The target is a hemerythrin-like domain-containing protein from Gammaproteobacteria.

Target sequence: MSTITRALHQEHADCDAHFSAAEAAVSESDWDTGRICFARFKQSLEAHLAKEEQVLFPEFERRTGMTAGPTAVMRQEHEQMRWLLEDLESAVFQADAERFLGLAESLMILIQQHNMKEENMLYPMADRAIPLSPEFLAALAVDPEALA

Starting minibinder: SRAEFERIFQLLQQAAEQDDDDLLDEAERMLDELAEDADPDDQLWIKFYRSEVPETRRERRLRRRRRRRRRRR

Modelled complex:
């Protein structure tokens, strides 16, 4: 088991660490650190989402024959995350702690539920459905910016 | 069971669009029937769609609240 699951689970953990750092800095009114940590979180999350949308989901859809299914749900949740990221970015720019922390709680809940579905269900489905060619493994392990 | 999972996805999508919990109940009934004789591959798909029933209700409510807030601003 579970090369796709293991690799992408680790990316979830890395994103979560950046998010936690940003939230902690904002809670202490350390806006310089908060902006730096948020930028790292945003970059890490956006790269992870793009890798899924450009590599994982298309291959899963091709192999299963289903575009109207789990990956459609995940794509919708990715758009909700991007919406919250935009609002969080505005709040950290304005140094609005109350707004930032409220939005962060909403994003944390969305991410937790989203990641649980991927780690426990979608990634194992992908591990079963997708042959692990060297090219596919390289695309998942390589710099997500090269996947665009 | 591909056809059955596609139908379940359509029920979830329609329920979200129409705010109709009866369609969610129908999707759950179909999932319960599939689970009685599911092979290991289908068990993951069933687990995924079972998790989506409460998520679909929650996401519709969040979308409507965001649309109202944007219109008022």
């Amino acid at each position: 088991m579970s090369t796709i699951t293991r690799a992408l689970h680790q990316e979830h953990a890395d994103c979560d660490a950046h998010f936690s750092a940003a939230e902690a800095a904002v809670s202490e009114s350390d806006w310089d650190t908060g902006r730096i940590c948020f930028a790292r979180f945003k970059q890490s999350l956006e790269a992870h989402l793009a890798k899924e949308e450009q590599v994982l989901f298309p291959e899963f859809e091709r192999r299963t024959g289903m575009t109207a299914g789990p990956t459609a749900v995940m794509r919708q949740e990715h758009e909700q995350m991007r919406w919250l990221l935009e609002d969080l970015e505005s709040a950290v720019f304005q140094a609005d702690a109350e707004r930032f922390l409220g939005l962060a709680e909403s994003l944390m809940i969305l991410i937790q539920q989203h990641n649980m579905k991927e780690e426990n269900m979608l990634y194992p489905m992908a591990d079963r459905a997708i042959p692990l060619s060297p090219e596919f493994l390289a695309a998942l392990a390589v710099d997500p910016e090269a996947l665009a | 069971s591909r056809a059955e999972f596609e139908r379940i996805f359509q029920l979830l999508q329609q329920a979200a669009e129409q705010d109709d919990d009866d369609l969610l109940d129908e999707a759950e009934r179909m999932l319960d029937e599939l689970a009685e004789d599911a092979d290991p591959d289908d068990q993951l798909w069933i687990k995924f769609y079972r998790s989506e029933v409460p998520e679909t209700r929650r996401e519709r409510r969040l979308r409507r609240r965001r649309r109202r807030r944007r219109r008022r601003r």

All structures and binding effects here are computed estimates that experiments would have to confirm.

The first variant is Leu44→Tyr, in the binder's third helix, where the leucine packs against the target's Pro124 and Met125. Predicted binding with this edit holds, so the starting design remains the incumbent. Tyrosine keeps both contacts and also reaches the target's Arg128. There seems to be room for a ring here, but little reward for it.

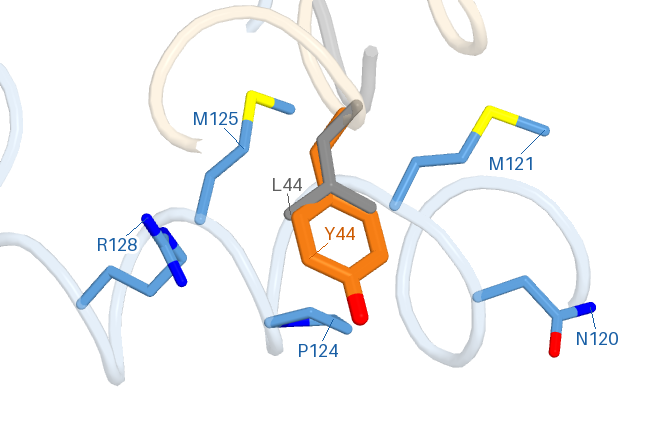
Leu44→Tyr beside the target's Pro124, Met125 and Arg128, with the old side chain in gray, the new one in orange and target residues in blue. Here and below, any dashes link polar atoms that lie close in one sampled model; some don't hold up in repeat predictions, and the text doesn't count them.

Next comes Phe9→His + Phe48→Pro. Phe9, in the binder's first helix, rests on the target's loop residues Ala68 and Gly69. Phe48, in the third, sits among the target's Pro70, Val73, Met74, Lys117, Met121 and Met125. The pair renders the modelled binder far less sticky and is dropped. No reliable binding geometry emerges. Proline removes a large hydrophobic side chain and tends to break helices, making it the likelier culprit, but the more polar histidine may contribute.

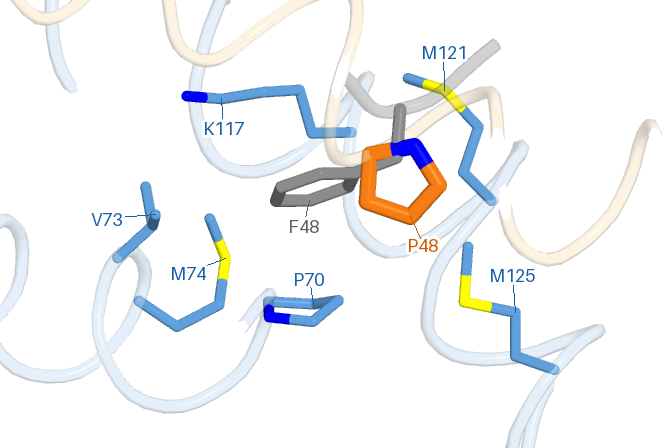
Phe48→Pro, overlaid on the earlier design's pose, with the target's Pro70, Val73, Met74, Lys117, Met121 and Met125.

Glu6→Leu + Lys47→Phe replaces two charged binder residues that lie against the target's Met66 and Met121, respectively. Think of this as a predicted downgrade to binding, and the incumbent stays. Phe47 still packs on Met121, while Leu6 only grazes Met66 and Ala68. The binder's Phe9 gains the target's Val73, and its Arg58 hydrogen-bonds to the target's Gln113. These contacts don't explain the decline, and neither edit can be singled out.

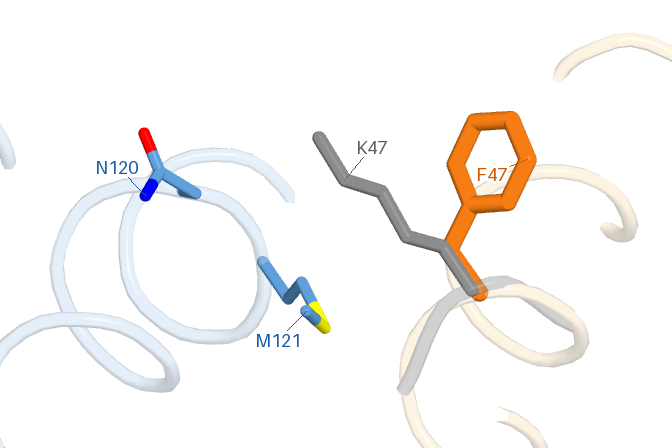
Lys47→Phe beside the target's Asn120 and Met121.

Leu44→Val + Glu59→Asn changes the leucine on the target's Pro124 and Met125, along with a glutamate that has no stable target contact. Predicted affinity decreases sharply relative to the incumbent, and both edits are discarded. The model cannot place this binder with confidence. Valine may be too short to cover the patch, and both new residues are poorer helix formers than the old ones, so either could be responsible.

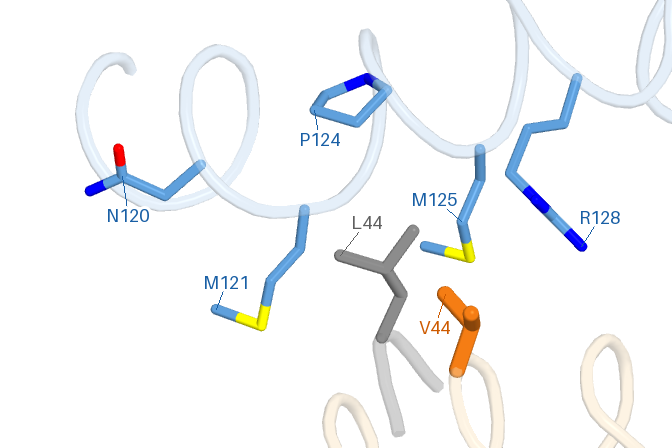
Leu44→Val near the target's Pro124, Met125 and Arg128.

Phe48→Arg + Arg70→Phe alters the binder's ring in the target's methionine-rich patch and an arginine near the binder's C-terminus that makes no lasting target contact. This variant is expected to lose a great deal of affinity and is set aside. Again there is no trustworthy docked structure. A charge probably fits badly on that greasy surface, especially beside the target's positive Lys117, although the second edit prevents a clean attribution.

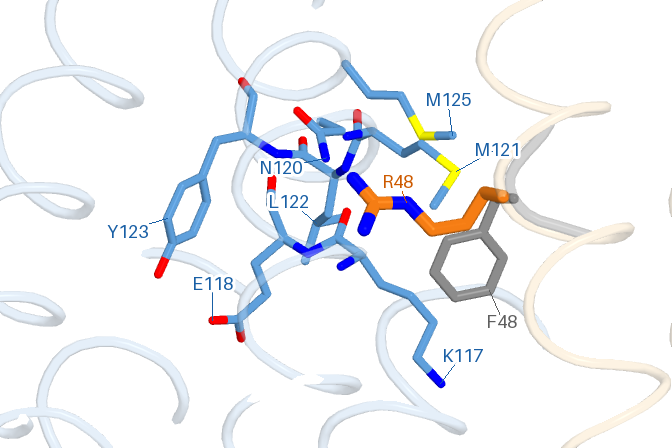
Phe48→Arg, overlaid on the earlier design's pose, near the target's Lys117, Met121 and Met125.

Trp45→Leu shrinks a side chain in the binder's third helix that touches the target's Phe60, Thr64, Met66, Pro70 and Met125. With leucine in place, the binder outperforms the incumbent in the prediction and takes its place. Leu45 keeps Met66, Pro70 and Met125 and gives up the rest.

Contacts shift elsewhere too. The binder's Phe9 picks up the target's Val73 and its Gln13 hydrogen-bonds to the target's Gln76, while its Arg2 and Phe48 stop packing on Met66 and Met125, respectively. Tryptophan may be a little too bulky, with a smaller residue letting the helices settle better.

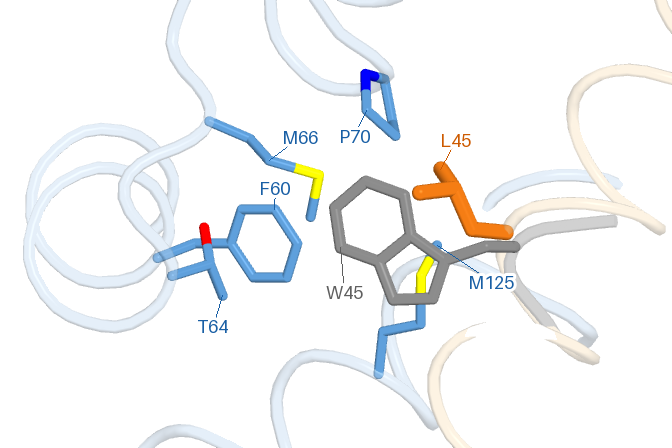
Trp45→Leu among the target's Phe60, Thr64, Met66, Pro70 and Met125.

Now on the Leu45 design, Lys47→Leu replaces the lysine lying against the target's Met121. Computed binding with this edit holds, and the lysine stays. Leucine packs on the same methionine. Presumably the hydrocarbon stem of lysine already supplies what this contact needs, with its charge mattering little.

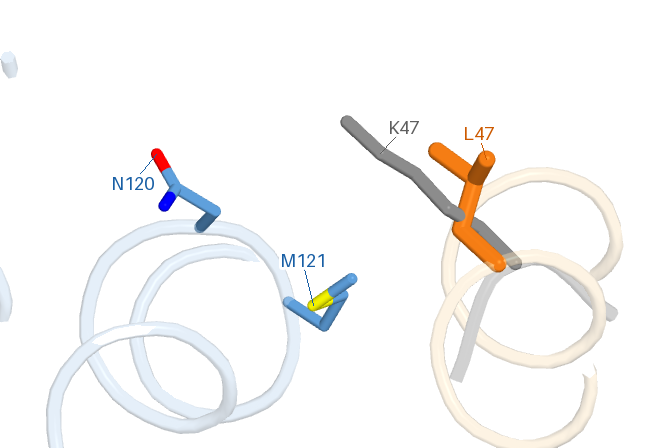
Lys47→Leu beside the target's Asn120 and Met121.

Tyr49→Ile changes a third-helix residue that only brushes the target's Ala68, Gly69 and Pro70. The edit leaves the binder less sticky in the model and is not kept. Isoleucine makes no consistent target contact. The binder's Arg2 and Glu6 now pack on the target's Met66, its Phe9 trades the target's Ala72 for Pro70, and the hydrogen bond from its Gln13 to Gln76 disappears. All of those binder residues are in the first helix, which suggests that the tyrosine helps position that helix despite its light contact with the target.

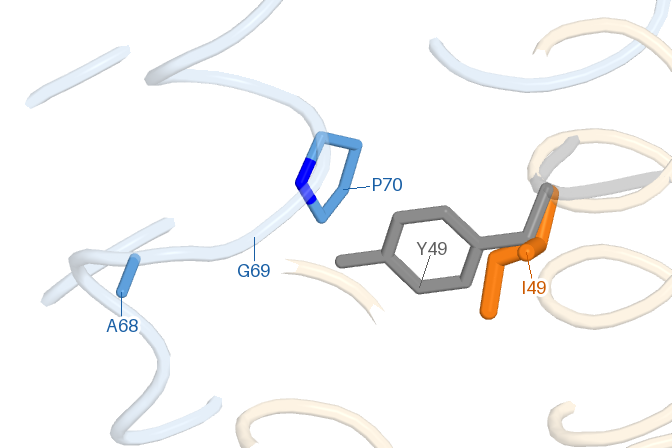
Tyr49→Ile near the target's Ala68, Gly69 and Pro70.

Leu45→Tyr puts a ring where leucine touches the target's Met66, Pro70 and Met125. Think of it as a neutral edit for predicted binding, with leucine carried forward. Tyrosine covers the same residues, and the binder's Arg2 and Phe48 regain the target's Met66 and Met125, respectively. So aromatics seem acceptable here, and tryptophan's drawback is more likely the size or shape of its double ring.

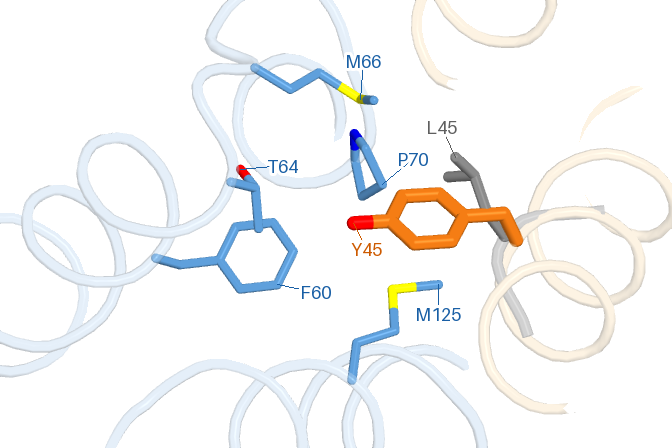
Leu45→Tyr among the target's Phe60, Thr64, Met66, Pro70 and Met125.

Glu52→Asn removes a third-helix charge that forms a salt bridge with the target's Lys117 but also sits close to the target's negative Glu77. Modelled affinity is maintained, and the incumbent is unchanged. Asparagine hydrogen-bonds to Lys117 and still packs against it, and the binder's Tyr49 now packs on the target's Gly69. Losing an attraction and a repulsion together may roughly cancel out.

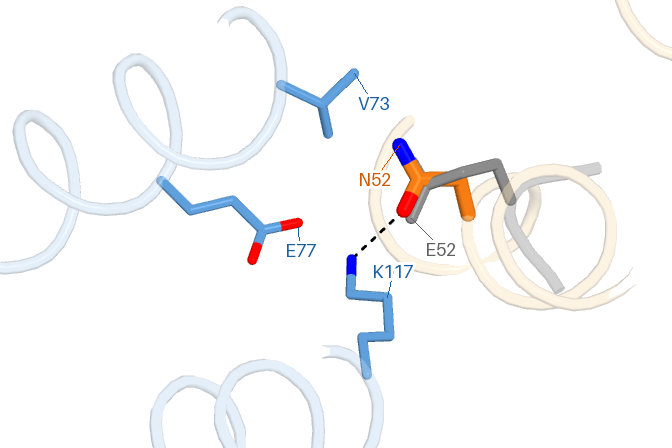
Glu52→Asn with the target's Val73, Glu77 and Lys117.

Glu55→Arg reverses the charge one helical turn along, where glutamate likewise pairs with the target's Lys117 and lies near its Glu77. The variant is expected to keep the incumbent's affinity and is not adopted. Arginine forms a salt bridge with Glu77 but now faces the like charge of Lys117, and the binder's Gln13 loses its hydrogen bond to the target's Gln76. With opposite charges side by side on the target, either sign on the binder apparently gets one partner and one opponent.

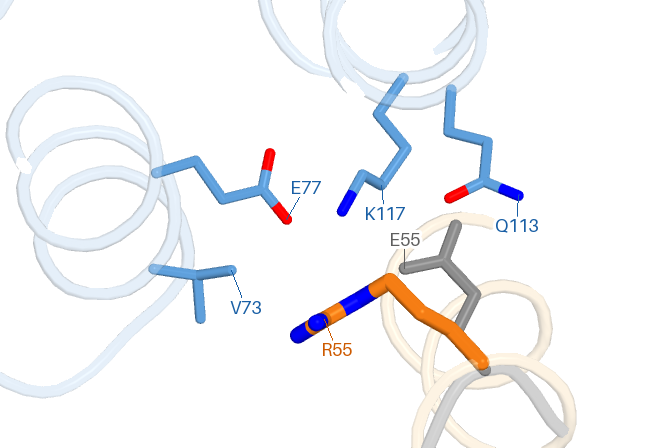
Glu55→Arg with the target's Glu77, Gln113 and Lys117.

Phe9→Met swaps out the first-helix ring that now spans the target's Ala68, Gly69, Ala72 and Val73. With methionine in place, the binder is predicted to underperform the incumbent, so Phe9 stays. Methionine packs only on Val73, and the hydrogen bond between the binder's Gln13 and the target's Gln76 is lost. Alanine and glycine offer a shallow surface, which a flat ring probably covers better than a narrow, flexible chain.

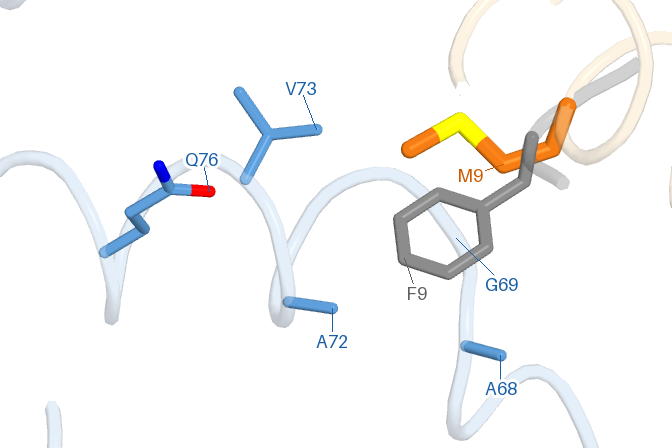
Phe9→Met with the target's Ala68, Gly69, Ala72, Val73 and Gln76.

Pro40→Ile + Ser51→Val changes two residues in the binder's third helix. The proline just skims the target's Arg128, and the serine makes only glancing contact with its Lys117 and Met121. Predicted binding with this pair improves, and it becomes the incumbent. Ile40 packs against Arg128, while Val51 packs against the target's Met116, Lys117 and Met121. Both plausibly fill gaps with hydrophobic surface, using methionines and the stems of long charged side chains as partners. Neither is tested alone, so the credit goes to the pair.

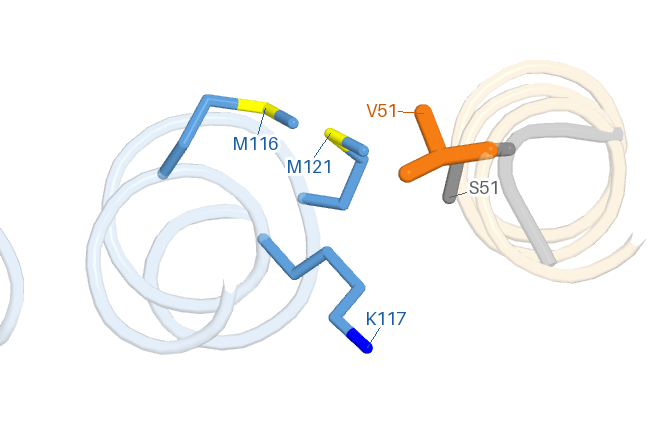
Ser51→Val with the target's Met116, Lys117 and Met121.

On that background, Arg2→Tyr changes a residue at the binder's N-terminus that hardly reaches the target's Thr64 and Gly65. The edit makes the computed binder no more or less sticky, and arginine is retained. Tyrosine hydrogen-bonds to the backbone of Gly65 and packs on Gly65 and Met66. Such contacts at the rim may be too exposed to water to add much.

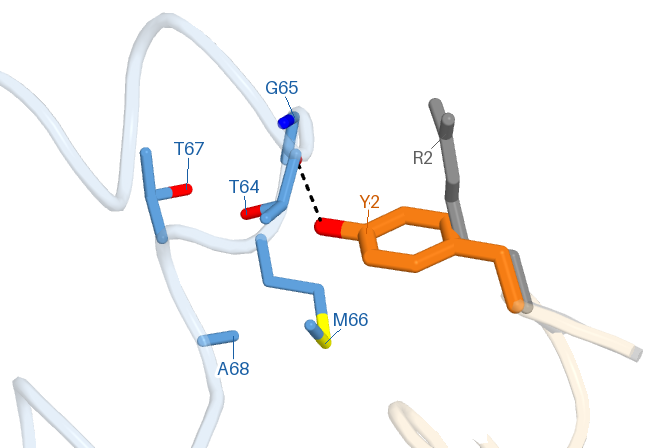
Arg2→Tyr beside the target's Thr64, Gly65 and Met66.

Arg2→Lys + Glu55→Gln edits that same arginine, near the target's Thr64 and Gly65, and the glutamate that packs on the target's Gln113 and Lys117 and forms a salt bridge with the latter. Think of the combination as neutral for expected binding, so neither edit goes forward. Lys2 hydrogen-bonds to the Gly65 backbone, and Gln55 to both the target's Glu77 and Lys117. An amide can donate and accept hydrogen bonds, which suits this mixed-charge site, but that may only make up for the lost salt bridge.

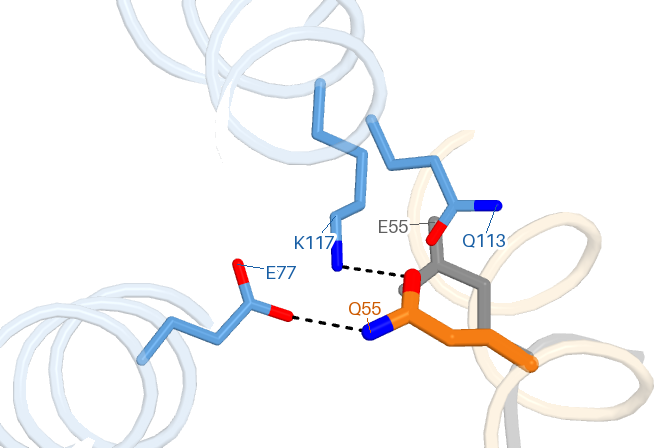
Glu55→Gln with the target's Glu77, Gln113 and Lys117.

Lys47→Arg + Glu55→Gln combines that same change to the glutamate facing the target's Lys117 with one to the lysine on its Met121. Predicted affinity is maintained relative to the incumbent, which stays. Arg47 packs on Met121, and Gln55 again links the target's Glu77 and Lys117. Arginine's stem likely does the same job as lysine's.

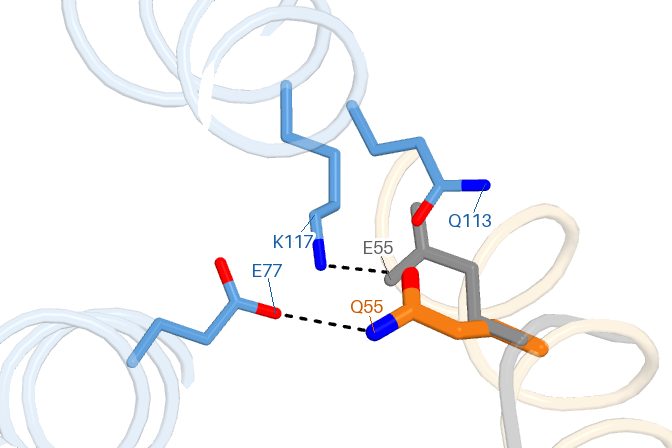
Glu55→Gln, here in the variant with Lys47→Arg, beside the target's Glu77, Gln113 and Lys117.

Leu45→Ile + Glu55→Leu reshapes the side chain on the target's Met66, Pro70 and Met125 and replaces the glutamate paired with its Lys117. This variant is expected to keep the incumbent's affinity and is not taken up. Ile45 retains the methionines but loses Pro70, and Leu55 has only faint contact with the target's Gln113 and Lys117. Unless the edits offset each other, the salt bridge from position 55 looks dispensable.

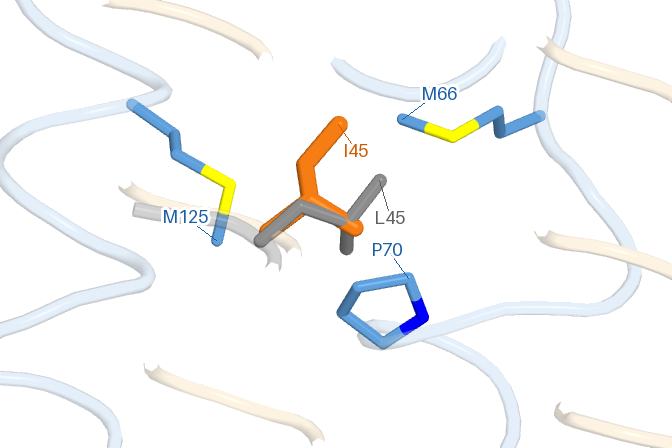
Leu45→Ile with the target's Met66, Pro70 and Met125.

The best design overall carries Pro40→Ile + Trp45→Leu + Ser51→Val. It is predicted to bind far better than the starting design, with a confidently modelled interface.

Final sequence: SRAEFERIFQLLQQAAEQDDDDLLDEAERMLDELAEDADIDDQLLIKFYRVEVPETRRERRLRRRRRRRRRRR

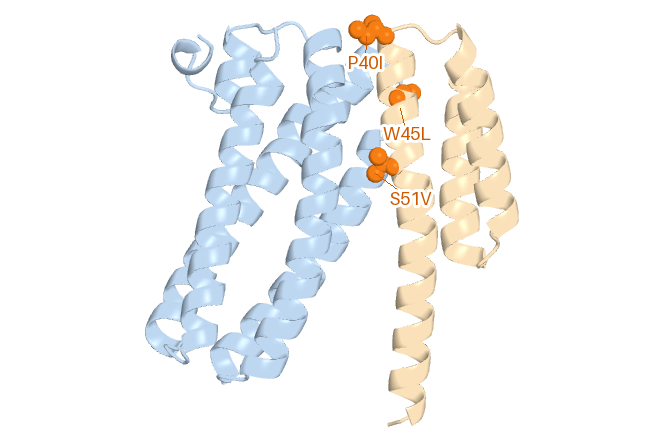
The final complex, with the target in pale blue, the binder in pale orange and the side chains that differ from the start as orange spheres.

For this target, the predictions favor a hydrophobic face on the binder's third helix. Phe48 sits at its center, on the target's Pro70, Val73, Met74, Lys117 and Met121. Position 45 does better with leucine or tyrosine than with tryptophan, and position 44 takes leucine or tyrosine against the target's Pro124 and Met125. Ile40 and Val51 together extend this face toward the target's Arg128 and Met116. Keep the binder's aromatic Phe9 over the target's Ala68, Gly69, Ala72 and Val73, and keep its Tyr49 nearby.

Binder positions 2, 47, 52 and 55 look tolerant, and none of the charge or hydrogen-bond changes around the target's Glu77 and Lys117 brings a predicted gain. The predictions argue against methionine at binder position 9 and isoleucine at 49. They also warn against proline or arginine at 48, valine at 44 and the Glu6→Leu + Lys47→Phe combination, though all of that evidence comes from paired edits.